Student: A leucine on a helix of the target, protein-L-isoaspartate O-methyltransferase from Myxococcus xanthus, is ringed by the minibinder's aromatic side chains. How does the site fit together?

Target: MGDWGRADYLSRHGIKDARVLEAIARLNRADFVPEDLREEASADSPLPIGHGQTISQPYVVALMTEALQLQGDERVLEIGTGSGYQTALLSLLCREVYSVEIVPELAQSAREVLGRQGFENVSFREGDGSLGWPDQAPFDAILAAAAPPDVPLQLLSQLKPGGRMIIPVGPRGGTQQLLRIQRALRPGEVPQVESLLSVRFVPMTGQPLSQG

Starting binder: MSIREKVKKLIEDYKELQEETPKKWKDFPKLIKYLEDLLEKGDFEKLLNEMIFYVKIHGATYGNEEKAEELAKKIIEVYDEYQRQKQ

The two are predicted to dock like this:
């Protein structure tokens, strides 16, 4: 049995997409955190997962996923595989997830967790997420769970017409703006860009925040 | 002015927008190179649609939103003119 308590909490706090809430209810966040932190997995807060990285706050994960407006047939690029929790959520809501992680240990552990749980529509790549995944581009949607200081041109170029991108952008260690970028579907139409929320994500480079 | 000349002017206007914007987009030189390659190929429809996209992101992310909107309007006008000439 998944995590209906979390889905109920998120619904009461503004997440409205029933498909997103149902997918969250099918997941157990405890499966994606270190063993010694599993008792804390029920909290609506980020948790450390090693290597200077975190599993994002469940509310933020849900908000970002809802904002992608997934219909179920999308090829989705995820930047920052991390624990694999966001990856698992996307896997339930789209056709295929292409996930890029720069930290080798996290890439390996996420692959193992997702494989053990039977998620079969995920492709993993170890590498610099700001470069996207050109061999698999273009994508219907892009979700970045790590923050660059600028919008990476490579990610923008890999987004299909009509595609949506959710990406936190801003200074390392400071407050970023979570942007929703939608490329126009038809020639001559105007693309949409809006700020959804102020956030604090780990850097897309994988470097620890306390770099000396 | 020909469409090619108008598109070339739009690219120069975009360079001016970046010069007047205090926060710089790191990949802007690569973006301009890309647009100039499209200009050389004569791929005006793709160039104009790509430029609209990047100018809107510029305004929303790096600032100078009023001038970015002015440029976006100019790009749309040239796009509409180009479409009429193709008819």

Tutor: That is Leu156, met by the binder's loop residue Trp25 and by Phe53, Tyr54 and Ile57 on its third helix. Binder Asn49 and Tyr79 lie against a target loop around Pro187. All structures and outcomes here are predictions from models, untested by experiment.

Student: What does F53Y do?

Tutor: It is predicted to boost binding and becomes the current lead. The ring gives up target Ile181 but stays against Leu156, Arg183 and Pro191. Its added hydroxyl hydrogen-bonds to the Leu156 backbone, probably helping to anchor it.

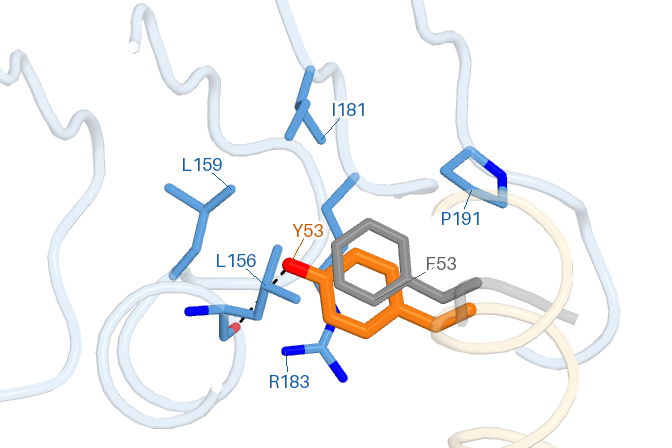
F53Y beside target Leu156, Arg183 and Pro191, with the old side chain gray, the new one orange and target residues blue. These views use one predicted model apiece and draw its polar contacts as dashes; some don't hold up in repeat predictions, and the text doesn't count them.

Student: What about K30M+L31W+N49H?

Tutor: That design is a far poorer predicted binder. On helix 2, Met30 only grazes the target, while Trp31 adds contact with target Ser157. His49 loses the hydrogen bond to the target's Gly188 backbone, and binder Trp25 loses its bond to Val151. Those losses may matter, but no single substitution can be blamed.

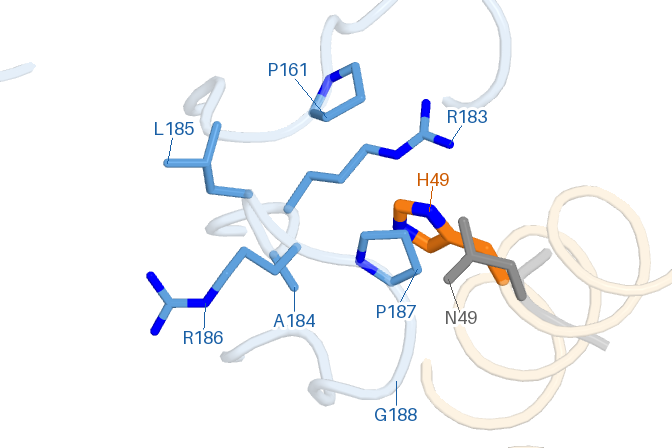
N49H near target Pro161, Pro187 and Gly188.

Student: And N49D alone?

Tutor: It is predicted to boost binding and is carried forward. Like asparagine, Asp49 touches target Pro187 and bonds to the Gly188 backbone, so the contacts don't explain the gain. Its negative charge might suit the target's nearby Arg183 and Arg186.

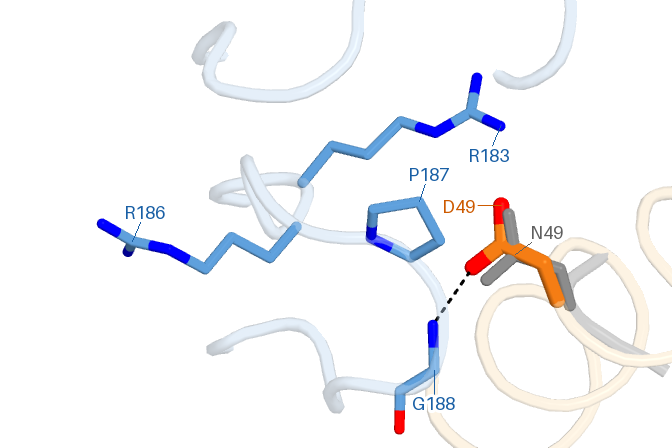
N49D with target Arg183, Arg186, Pro187 and Gly188.

Student: How does D27F+D49N+Y62N fare?

Tutor: It is predicted to diminish binding greatly. The binder shifts, and Phe27 trades aspartate's hydrogen bond to the target's Leu153 backbone for contacts with Pro149, Leu209 and Ser210. Asn49 now only brushes the target, and Asn62 loses tyrosine's hold on target Asp150 and Val151. Losing several anchors together is a plausible cause.

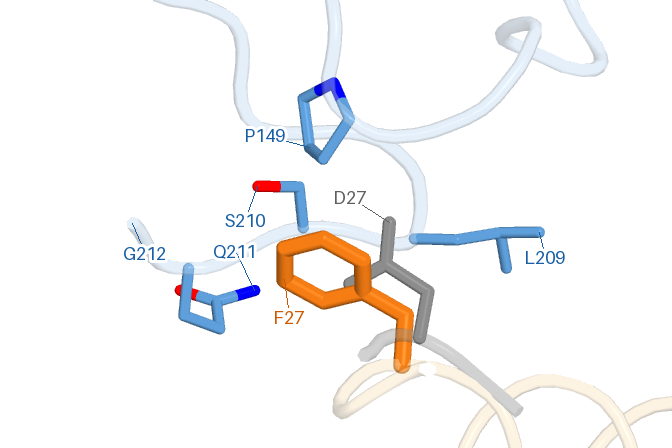
D27F near target Pro149, Leu209 and Ser210, with the old binder overlaid on the new pose.

Student: What happens with Y54I+Y62H+Y79M?

Tutor: This is a slightly better predicted binder and becomes the current lead. The smaller Ile54 keeps target Leu153 but loses Leu156, His62 meets target Pro171 instead of Asp150, and Met79 on helix 4 still covers target Pro187 and Gly188. The binder repositions, forming a backbone-to-backbone hydrogen bond from its Lys24 to target Arg172. New contacts may offset the lost ones, though each substitution's share is unknown.

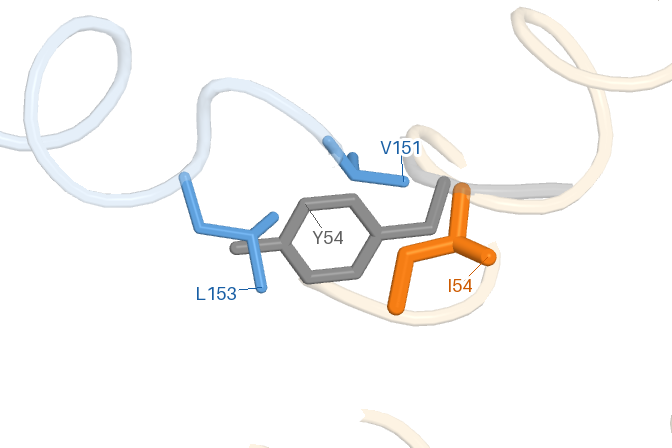
Y54I beside target Val151 and Leu153, with the old binder overlaid on the new pose.

Student: And D27N+A60M+T61M?

Tutor: Predicted binding is sharply diminished. Asn27 hydrogen-bonds to target Asp150, Met60 spreads over target Leu179 and Val193 through Ser195, and Met61 swaps target Gln177 and Leu179 for Gly170. However, the binder's Lys24 bond disappears and its Lys26 approaches the similarly positive target Arg172. Perhaps the long methionines crowd this end of helix 3.

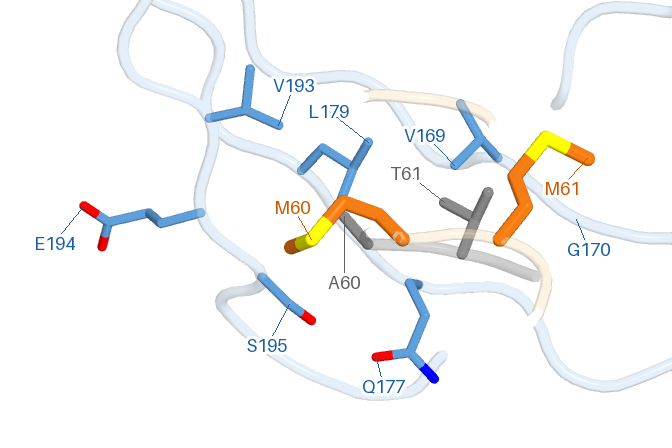
A60M+T61M among target Val169, Gly170, Leu179 and Val193.

Student: What if H62Y restores the tyrosine?

Tutor: Predicted binding is essentially unchanged, so His62 stays. Either ring rests on target Pro171. The bond from binder Lys24 to target Arg172 is lost here too, suggesting it is dispensable.

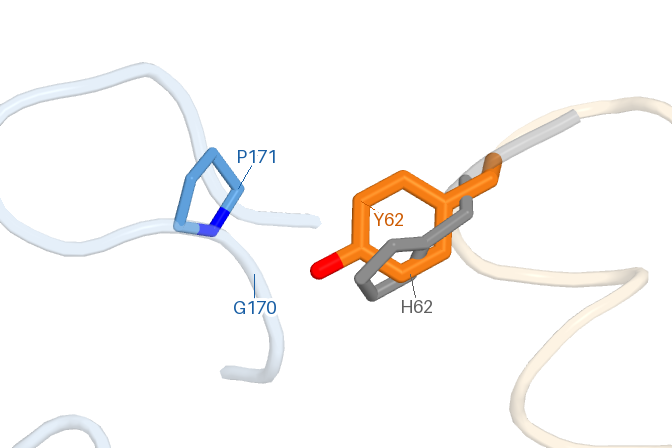
H62Y beside target Gly170 and Pro171.

Student: And a larger ring, H62W?

Tutor: That gives a poorer predicted binder. Trp62 also rests on target Pro171. The binder's Lys24 bond goes and its Lys26 nears target Arg172, but both happen with tyrosine at no net cost. The contacts offer no clear explanation; tryptophan may simply be too bulky.

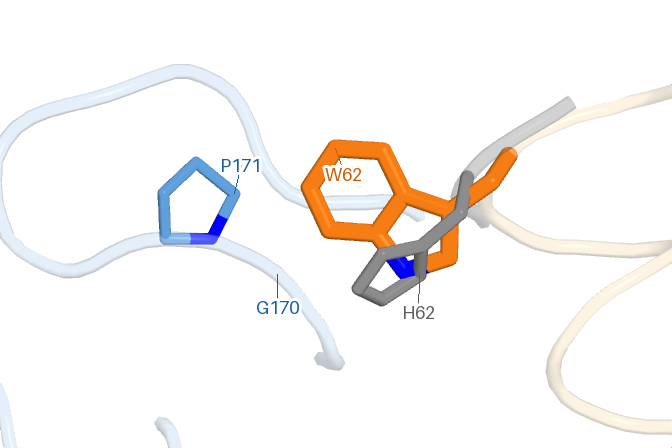
H62W beside target Gly170 and Pro171.

Student: What comes of W25L+T61I+I76Q?

Tutor: It is predicted to diminish binding. Leu25 loses tryptophan's contacts with target Asp150, Val151 and Val169, while Ile61 keeps Val169 but loses Gln177 and Leu179. A new hydrogen bond from Gln76 on helix 4 to the target's Val190 backbone apparently cannot compensate. Which substitution is responsible remains unclear.

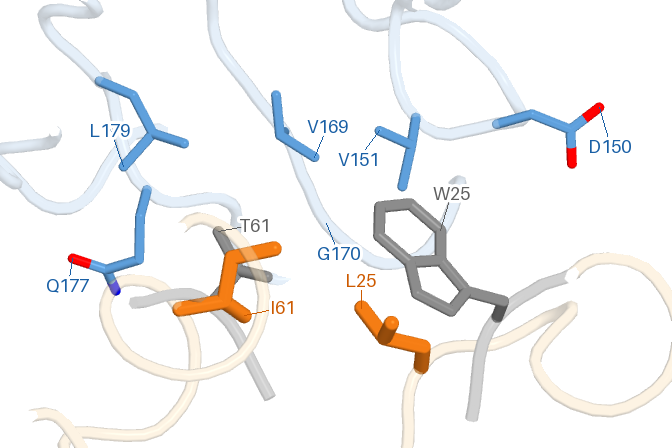
W25L+T61I with target Asp150, Val151, Val169, Gln177 and Leu179.

Student: How about K56G, within helix 3?

Tutor: It makes a poorer predicted binder. Lysine's long side chain lies against target Val190, Pro191 and Val193, whereas glycine scarcely reaches Pro191, and the binder shifts. Lost nonpolar contact is a likely cause, and glycine also tends to destabilize helices.

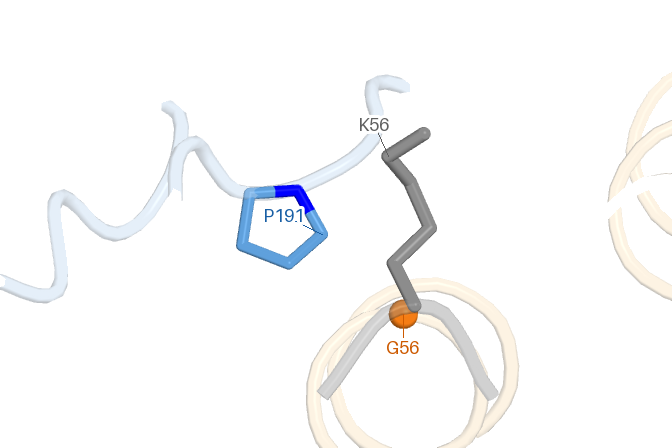
K56G near target Pro191, with the old binder overlaid on the new pose.

Student: What does W25E do by itself?

Tutor: Predicted binding holds about level, and the current lead stays. Tryptophan's packing is gone, but Glu25 makes backbone hydrogen bonds with target Arg172, and binder Lys24 settles along target Arg172 through Gly174. The loop seems able to find an alternative grip.

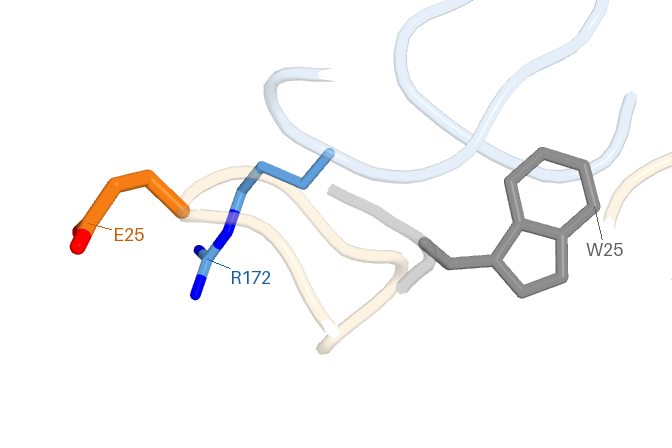
W25E beside target Arg172.

Student: And W25Y+D27K+H62F?

Tutor: It is a comparable predicted binder and isn't kept. Tyr25 moves to target Pro171, which Phe62 only skims, and Lys27 has no lasting contact. Binder Phe28 and Leu31 take up contact with target Val151, possibly standing in for the tryptophan.

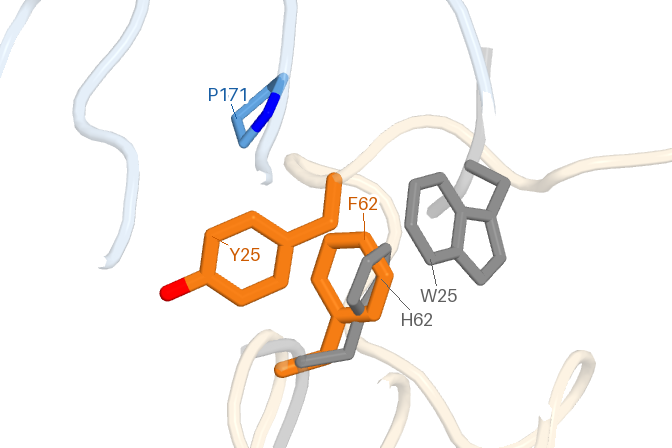
W25Y+H62F around target Pro171, with the old binder overlaid on the new pose.

Student: What about E20K+I54Y+M79F?

Tutor: The combination is predicted to boost binding and becomes the current lead. Tyr54 again spans target Leu153 and Leu156, Phe79 keeps target Pro187 and Gly188, and position 20 on helix 1 still makes no stable contact. The pose changes, restoring hydrogen bonds from binder Trp25 to target Val151 and from the binder's Lys26 backbone to target Asp150. Fuller coverage of Leu156 may help, but no design isolates that effect.

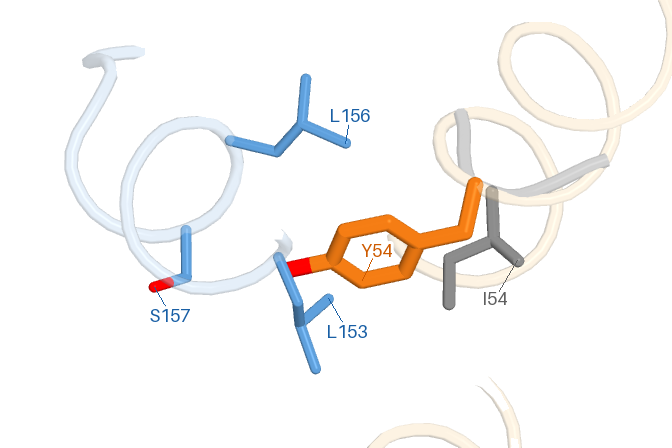
I54Y beside target Leu153, Leu156 and Ser157, with the old binder overlaid on the new pose.

Student: And Y53F+H62Y+F79Y?

Tutor: That is a poorer predicted binder. Tyr62 bonds to target Asp150 as histidine does in this pose, and Tyr79 keeps phenylalanine's contacts. Phe53 cannot bond to the target's Leu156 backbone, and binder Ile57 loses Leu156 and Pro191. Given the result for F53Y alone, the missing hydroxyl is the likeliest cause.

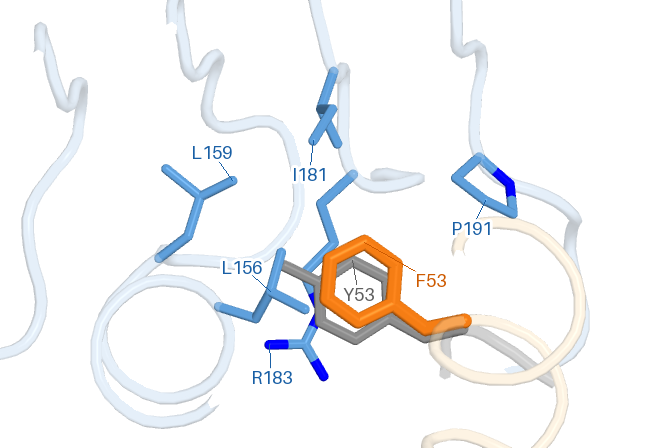
Y53F among target Leu156, Ile181, Arg183 and Pro191.

Student: Which design is best overall?

Tutor: The one reached through E20K+I54Y+M79F. It differs from the start by E20K+N49D+F53Y+Y62H+Y79F and is a far better predicted binder, with a confidently modelled interface.

Final binder: MSIREKVKKLIEDYKELQEKTPKKWKDFPKLIKYLEDLLEKGDFEKLLDEMIYYVKIHGATHGNEEKAEELAKKIIEVFDEYQRQKQ

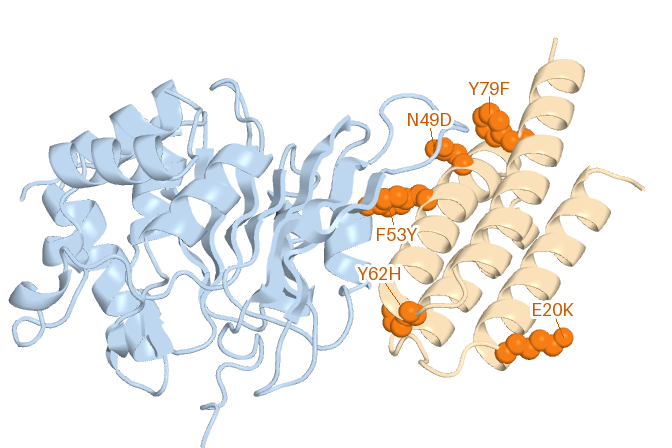
The final complex, with the target pale blue, the binder pale orange and side chains that differ from the start as orange spheres.

Student: So what does this target want from a binder?

Tutor: The predictions favor nonpolar packing pinned by hydrogen bonds to the target's backbone, mostly from helix 3. The clearest preferences are Tyr53, bonding to target Leu156, and Asp49, bonding to target Gly188 near two arginines. Lys56 supplies a long side chain against target Val190 and Pro191. With less direct evidence, the predictions favor Tyr54 across the target's two leucines, a nonpolar Ile57 beside it, and a sizeable, largely nonpolar residue at 79 over target Pro187.

Binder positions 25 and 62 look more adaptable. Trp25 and His62 meet target Asp150 in the final design, but in the alternative pose glutamate at 25 or tyrosine at 62 does about as well. The predictions disfavor glycine at 56, tryptophan at 62 and removing the hydroxyl at 53. They also go against the combinations that put methionines at 60 and 61 or break several backbone anchors at once, even when new contacts appear elsewhere.